# Antibody swaps against a Pedobacter DNA alkylation repair protein

Target, a DNA alkylation repair protein from Pedobacter (possibly one domain of it): MDKRFQFTGCCDQVCGNLFVKTPYFKSKAFEFTEAEAEFVKRTGFVLMAEAAAHLKKEPDETFLAFLPVIEREAYDNRNFVKKASWALRQIGKRNAFLHQHAINML

Starting Fv, with heavy (H:) and light (L:) chains each numbered sequentially: VH: QVQLVQSGAEVKKPGASVKVSCKASGYTFTDYFMHWVRQAPGQGLEWMGTINPDSGETNYAQKFQGRVSMTRDTSTSTVYMELSSLRYEDTAVYYCARDDGPIEFDEEEFERVEEAYWGQGTLVTVSS VL: QSVLTQPASVSGSPGQSITISCTGTSSKLMKLMLPSWYQQHPGKAPKLMIYEVDKRASGVSSRFSGSKSGNTASLTISGLQAEDEADYYCFSDIPGRTLVFGGGTKLTVL

In silico complex, binder last:
Amino acid sequence: MDKRFQFTGCCDQVCGNLFVKTPYFKSKAFEFTEAEAEFVKRTGFVLMAEAAAHLKKEPDETFLAFLPVIEREAYDNRNFVKKASWALRQIGKRNAFLHQHAINML
Amino acid sequence: QVQLVQSGAEVKKPGASVKVSCKASGYTFTDYFMHWVRQAPGQGLEWMGTINPDSGETNYAQKFQGRVSMTRDTSTSTVYMELSSLRYEDTAVYYCARDDGPIEFDEEEFERVEEAYWGQGTLVTVSS
Amino acid sequence: QSVLTQPASVSGSPGQSITISCTGTSSKLMKLMLPSWYQQHPGKAPKLMIYEVDKRASGVSSRFSGSKSGNTASLTISGLQAEDEADYYCFSDIPGRTLVFGGGTKLTVL
């Protein structure tokens, strides 16, 4: 199965925006950030950022679980750092509790 | 041209409060966050907090929580920083600095602007 | 303590190149940052020199360059001149619009 083919038809932000509206966004966030392909991993971070910014009723536990994944799966590439940093920024903006946990991870 | 002009130097006694102003011009005042950063003599730069001049919402560094208040007046394009219960170690130059990312992009990935804008600084001296 | 560590001072002679380091206190910190560099002459406000690791700010000489490798960001100044003598700060924002400055490095030109 060619996973690259599944994602070649849209940018990582469009894919993230589409997946955030599904009940599977959590499992896809983990699946994508843990993938080997750079585009797929970036889409995972975009999904985390979009969920943090737009899913106002999502419980804190979801974003706490995202934090160690962001730290573990990020690597030093400008576009990757921008997506990971964006996800952290949106999680940290949700409330003081998540803000402190994002700061502590650093 | 973007310009941030701060109020003049102040001398205060321990326990007093100080309020420093920063008047912005040359851009749409409500489009950018404003930061306050201080620098004690011979020391580095220390971030104190940020205000959204559109909403008035603030975010303070934990060290200053409970002692700092940041406000703005949109009719005069001016932000204010008030620091209370002053101590000798609060002697510093206080700067306002405009954020390099527009507020409308706060919930998006954004590119930083290639220029930074700081006020001239305001010396606050705390002495008995 | 700052999450960004810089040497307290560096020195060089006119015409030489020098490098100022900025190291994250966590081994993985720099993977989540795109640091900037500020120059500050005595009595003046800081001036932005480099942003997003390696992009020069408007009007900044090509003698100034930035890089990041591993857990360290670096500012390199080539062809040192007397006017380069100043304090230099690395800087980044982190989650929730918290701004972080390194402790600063005094550059002396001898």

All structures and changes in binding described here were computed, and none was measured.

## H:E109T + L:L34W

H:E109, in CDR-H3, had no lasting contact with the target, while L:L34, in CDR-L1, rested against V81 and K82 (residues without a prefix are the target's). Predicted binding was essentially unchanged, and the starting design remained the current lead.

H:T109 also stayed clear of the target. L:W34 lay against K82 and S85, and L:K28 gained a salt bridge to E71. This helix face seemed to accept a larger ring without rewarding it.

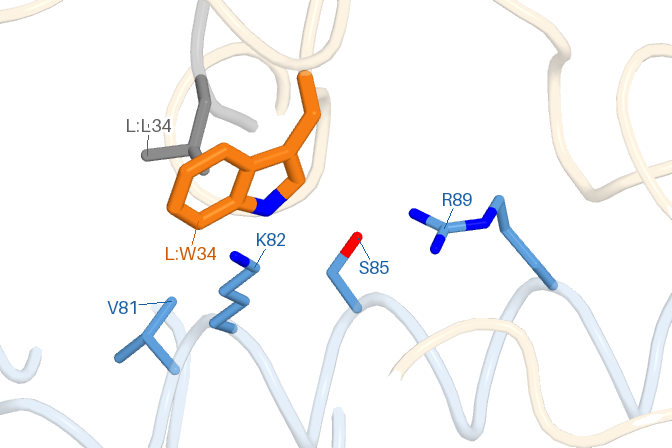
L:L34W near V81, K82, S85 and R89, with the old side chain gray, the new one orange and target residues blue. In every panel, a dashed line is a polar contact in that particular model; the discussion ignores those that don't recur across predictions.

## L:G96E

L:G96, in CDR-L3, only grazed R89, K93 and H99. The mutant scored below the current lead and was dropped.

It could not be placed reliably on the target. An acid might seem suited to these basic neighbors, but glycine needs little room and permits unusual backbone angles, either of which may have mattered more than charge.

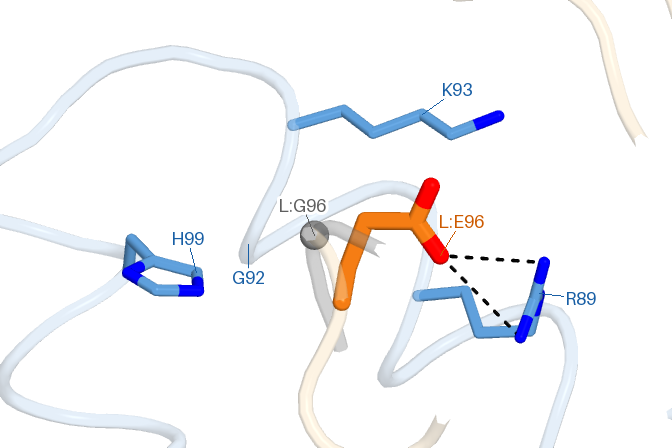
L:G96E beside R89, G92, K93 and H99.

## L:L29P

L:L29, in CDR-L1, made a hydrophobic contact with L106. With proline there, predicted affinity decreased, and the swap was discarded.

The mutant's position on the target was uncertain. Proline has less reach than leucine and restricts the backbone, so it may have given up that contact or distorted the loop.

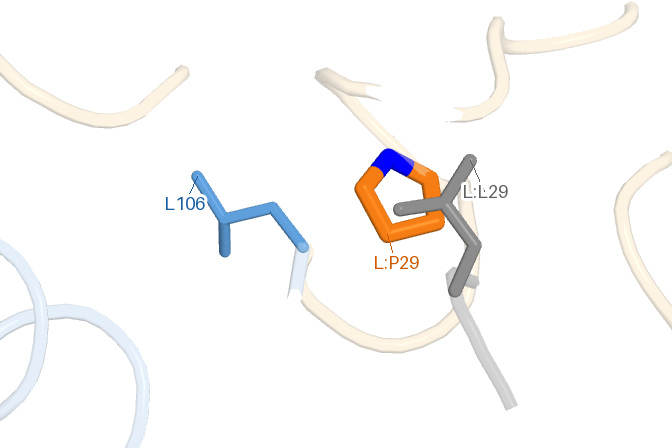
L:L29P next to L106.

## H:G101E + H:E104D

Neither of these CDR-H3 residues had a steady partner on the target. Predicted binding was much stronger, and the mutant became the current lead.

H:E101 lay along R89 and K93 and formed salt bridges with them, while H:D104 paired with K56. The backbone of H:I103 gained a hydrogen bond to Q90, and L:L32 met A84. Carboxylates placed against a basic surface probably anchored the loop, although this mutant alone could not apportion the gain between the swaps.

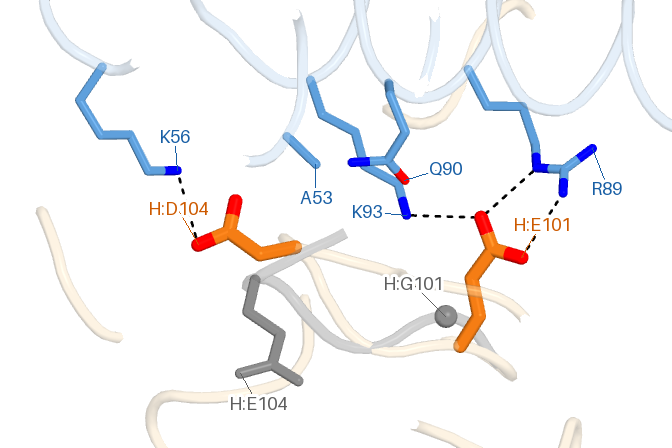
H:G101E + H:E104D with A53, K56, R89, Q90 and K93, the old binder overlaid on the new pose.

## H:D106T

H:D106, in CDR-H3, hydrogen-bonded to Q13 but sat close to the like charge of E50. The modelled interface deteriorated, so aspartate was kept.

H:T106 only brushed Q13, E50, H54 and W86, and neighboring H:F105 lost its backbone hydrogen bond to W86. Any relief from repulsion was apparently outweighed, perhaps because aspartate helped hold this stretch of loop in place.

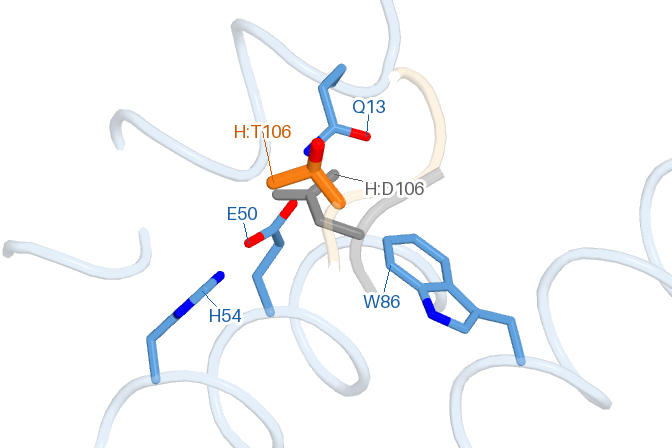
H:D106T among Q13, E50, H54 and W86.

## L:K28R

L:K28, in CDR-L1, leaned against E71. The mutant scored about level with the current lead and did not replace it.

Arginine kept that contact, added a salt bridge to E71 and hydrogen-bonded to the M105 backbone. Elsewhere, the L:P95 backbone gained a bond to H99, and H:D106 lost its bond to Q13. Exposed polar contacts compete with water, which may explain why the additions brought no net benefit.

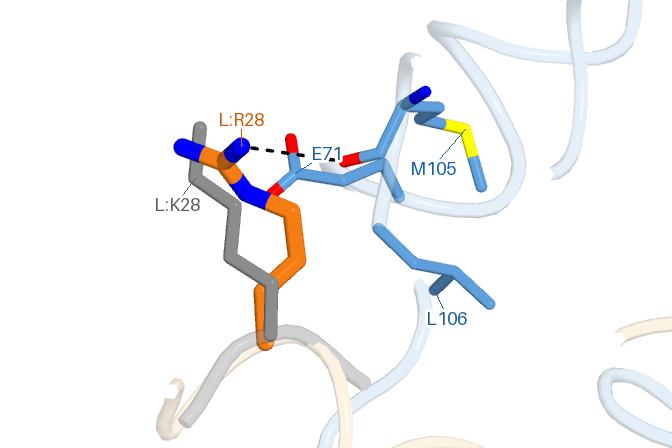
L:K28R with E71, M105 and L106.

## H:I103F + L:K31N

H:I103, in CDR-H3, bonded through its backbone to Q90 and K93. L:K31, in CDR-L1, formed a salt bridge with E71, hydrogen-bonded to the backbones of E71 and A74, and lay against A74. Predicted affinity decreased sharply, and neither swap was retained.

L:N31 settled along A74, Y75 and D76 but no longer engaged E71. H:F103 had no stable contact, and the backbone bonds from H:P102 to K93 and from H:F105 to W86 disappeared. The ring may have displaced CDR-H3, but the lost lysine could also have been responsible.

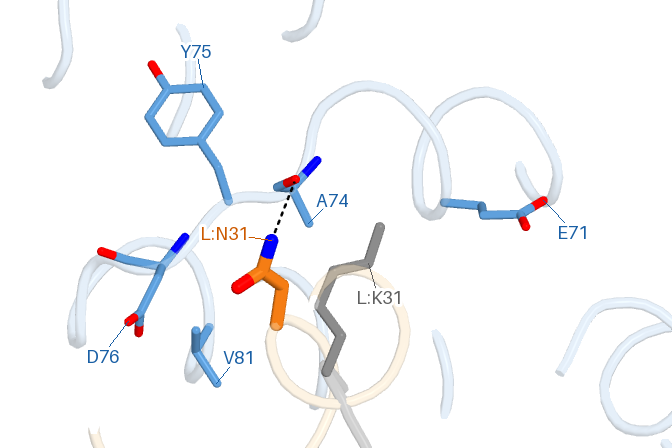
L:K31N with E71, A74, Y75, D76 and V81.

## L:I94A

L:I94, in CDR-L3, made a backbone hydrogen bond to H99. Alanine scored far below the current lead and was rejected.

No dependable binding mode emerged. Since alanine can make the same backbone bond, that contact does not explain the loss. The larger side chain, which had touched L106 in the starting design, may have supplied hydrophobic packing or supported the loop.

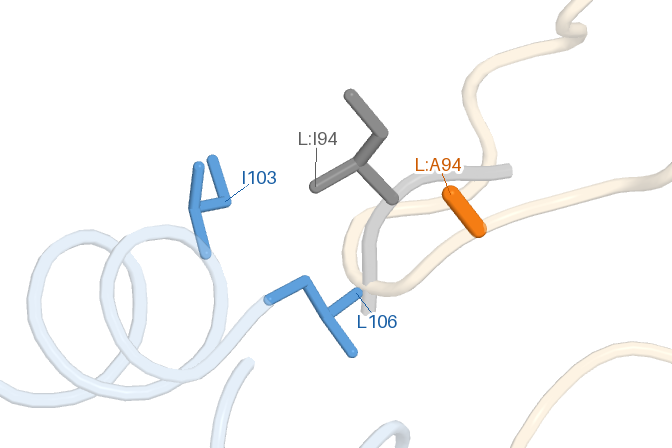
L:I94A near the target's I103 and L106.

## L:S26R + L:G96K

L:S26, in CDR-L1, hydrogen-bonded to the L106 backbone, and L:G96 lay at the fringe of R89 and K93. Predicted binding was greatly reduced, leaving the current lead in place.

L:R26 kept the bond and also rested on L106. L:K96 pressed against R89 and K93, while H:E101 lost its packing with them and H:I103 lost its bond to Q90. Lysine plausibly crowded CDR-H3 and brought positive charge to a positive patch, though its effect was not separated from that of L:S26R.

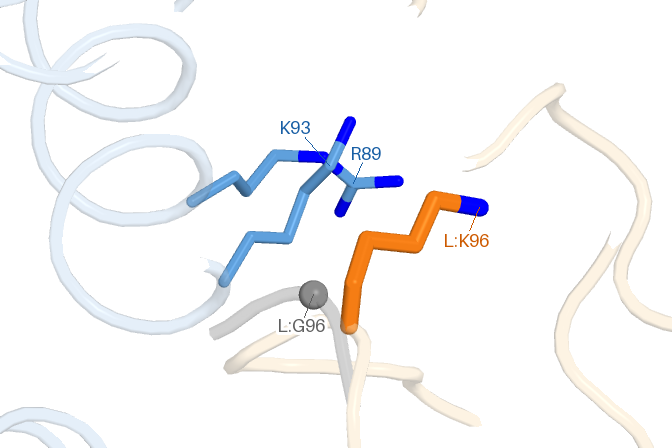
L:G96K beside R89 and K93.

## H:E101G

This swap restored the original glycine while keeping H:D104, removing the glutamate that lay along R89 and K93 and paired with their charges. The modelled interface deteriorated severely, so glutamate stayed.

H:G101 scarcely reached K93, and H:I103 lost its backbone bonds to Q90 and K93. H:D99 and H:D100 formed salt bridges to the basic patch instead, without making up the loss. This isolated H:E101 as a major contributor and suggested that the placement of the acid mattered, beyond simply having negative charge nearby.

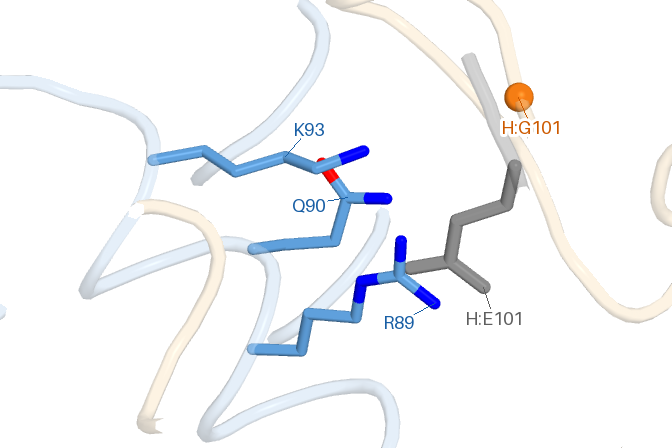
H:E101G with R89, Q90 and K93.

## H:E107L

H:E107, in CDR-H3, formed a salt bridge with K83 and lay against W86. Predicted binding was weaker with leucine, which was not carried forward.

H:L107 left both partners and only skimmed Q13, and H:D106 lost its bond to Q13. Leucine could in principle have suited the tryptophan ring, but the charge pair was probably what held this position there.

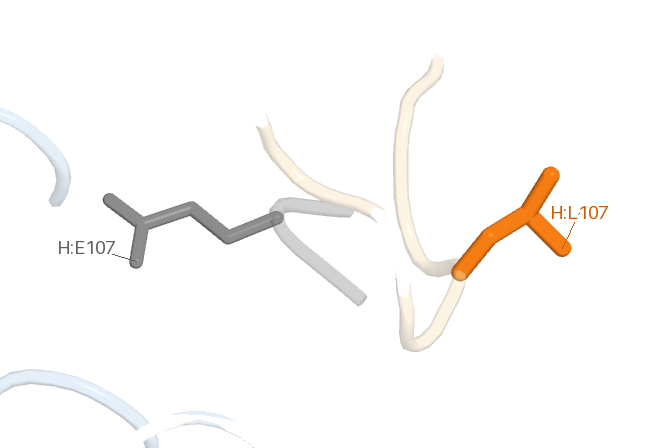
H:E107L, with the old binder overlaid on the new pose and no target residue near enough to draw.

## L:R97D

L:R97, in CDR-L3, hydrogen-bonded to the backbones of G92 and K93 and stretched across those residues, N95 and H99. The mutant scored well below the current lead and was set aside.

Its placement was too uncertain to assign contacts. Arginine probably donated hydrogen bonds to carbonyl oxygens at the end of this helix, which a short aspartate could not do. A nearby target lysine was not enough to make an acid suitable.

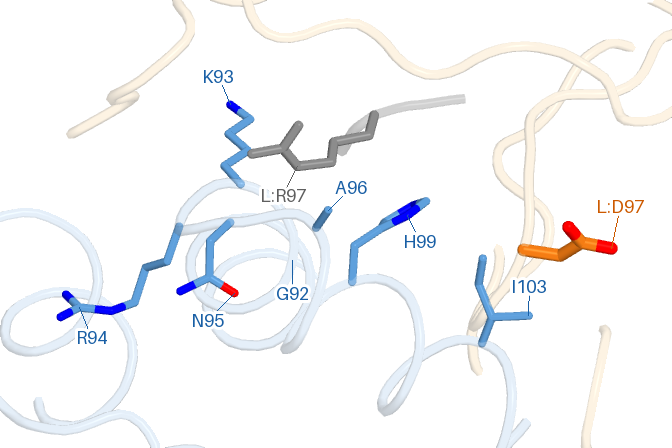
L:R97D with the target's G92, K93, R94, N95, A96, H99 and I103, the mutant overlaid on the earlier pose.

## H:I103L + L:G96S

H:I103 held Q90 and K93 through backbone bonds, and L:G96 was in marginal contact with R89 and K93. Despite the modest chemical changes, predicted affinity decreased steeply, and both swaps were dropped.

H:L103 was left with only a glancing contact to K93, while L:S96 moved against that lysine. H:E101 lost its packing on K93, and the bonds from H:F105 to W86 and H:D106 to Q13 vanished. Either isoleucine's branching helped shape CDR-H3, or even serine crowded it, or both.

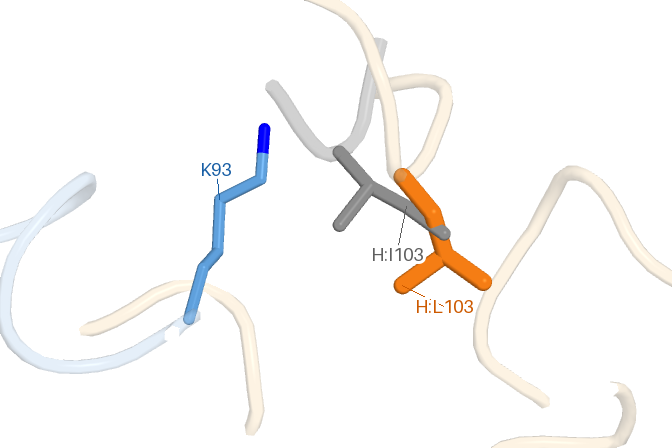
H:I103L next to K93.

## H:F105L + L:G96Q

H:F105, in CDR-H3, bonded through its backbone to W86, and L:G96 again just bordered R89 and K93. Predicted binding was far weaker, and the current lead stood.

The mutant had no well-defined position on the target. Losing the aromatic ring may have unsettled CDR-H3, but glutamine at L:96 was an equally plausible cause, since every mutant lacking that glycine had fared poorly.

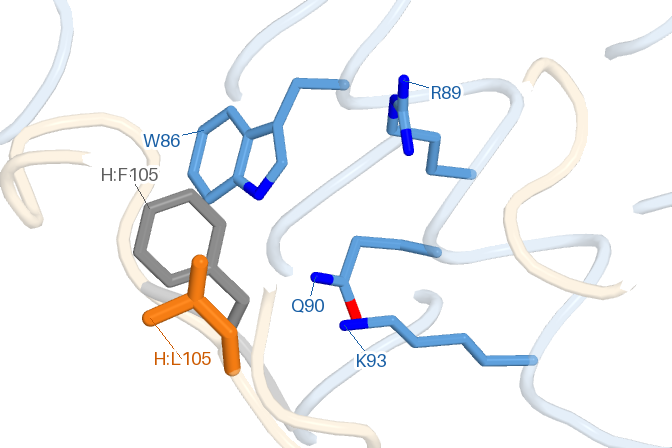
H:F105L with W86, R89, Q90 and K93.

## L:P95V

L:P95, in CDR-L3, nestled against L88, H99 and A102. Predicted binding was improved, and this mutant took over as the current lead.

Valine touched the same residues, and H:D106 lost its bond to Q13, so the contacts do not explain the gain. A branched side chain may have fitted this largely nonpolar patch better, or the loop may have relaxed without the proline ring.

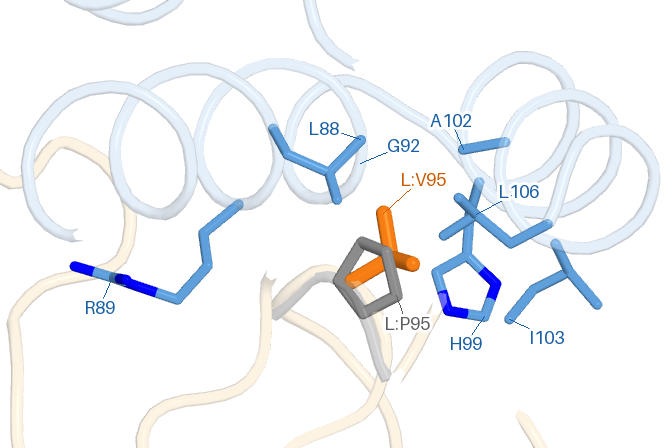
L:P95V with the target's L88, R89, G92, H99, A102, I103 and L106.

## The final design: H:G101E + H:E104D + L:P95V

The best design overall was: VH: QVQLVQSGAEVKKPGASVKVSCKASGYTFTDYFMHWVRQAPGQGLEWMGTINPDSGETNYAQKFQGRVSMTRDTSTSTVYMELSSLRYEDTAVYYCARDDEPIDFDEEEFERVEEAYWGQGTLVTVSS VL: QSVLTQPASVSGSPGQSITISCTGTSSKLMKLMLPSWYQQHPGKAPKLMIYEVDKRASGVSSRFSGSKSGNTASLTISGLQAEDEADYYCFSDIVGRTLVFGGGTKLTVL

It scored far above the starting design, and its interface was predicted with moderate confidence.

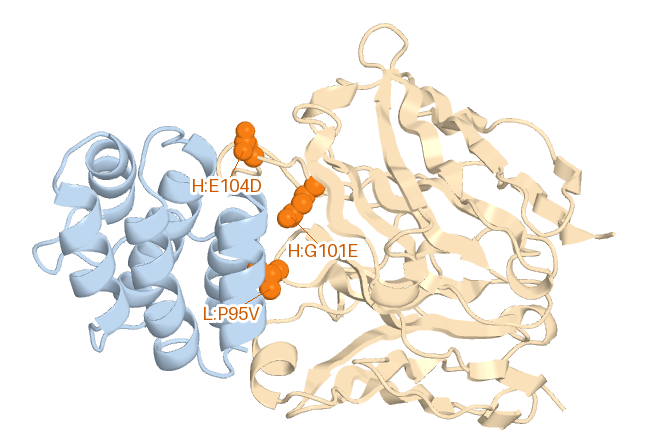
The whole final complex, with the target pale blue, the binder pale orange and side chains that differ from the start as orange spheres.

## What the predictions favor

The predictions favored an acidic CDR-H3 against the target's basic surface. The clearest requirement was glutamate at H:101, facing R89 and K93, followed by glutamate at H:107, facing K83 and W86. Aspartate was preferred to threonine at H:106 despite nearby E50. H:D104 paired with K56, although its own contribution was never isolated.

On the light chain, the favored residues were nonpolar: valine at L:95 against L88, H99 and A102, isoleucine at L:94 against the target's I103, and leucine at L:29 against L106. Arginine at L:97 suited the backbone of G92 and K93. Larger side chains at L:28 and L:34 were tolerated without benefit.

The predictions argued against shrinking L:I94, putting proline at L:29, reversing the charge at L:97 or removing the acids at H:101, H:106 and H:107. Keeping L:G96 also looked prudent, though only its glutamate swap was tested alone. H:I103, H:F105 and L:K31 were changed only in pairs, so the case for preserving them was weaker. New contacts were worth little when the CDR-H3 backbone lost its hold on W86, Q90 or K93.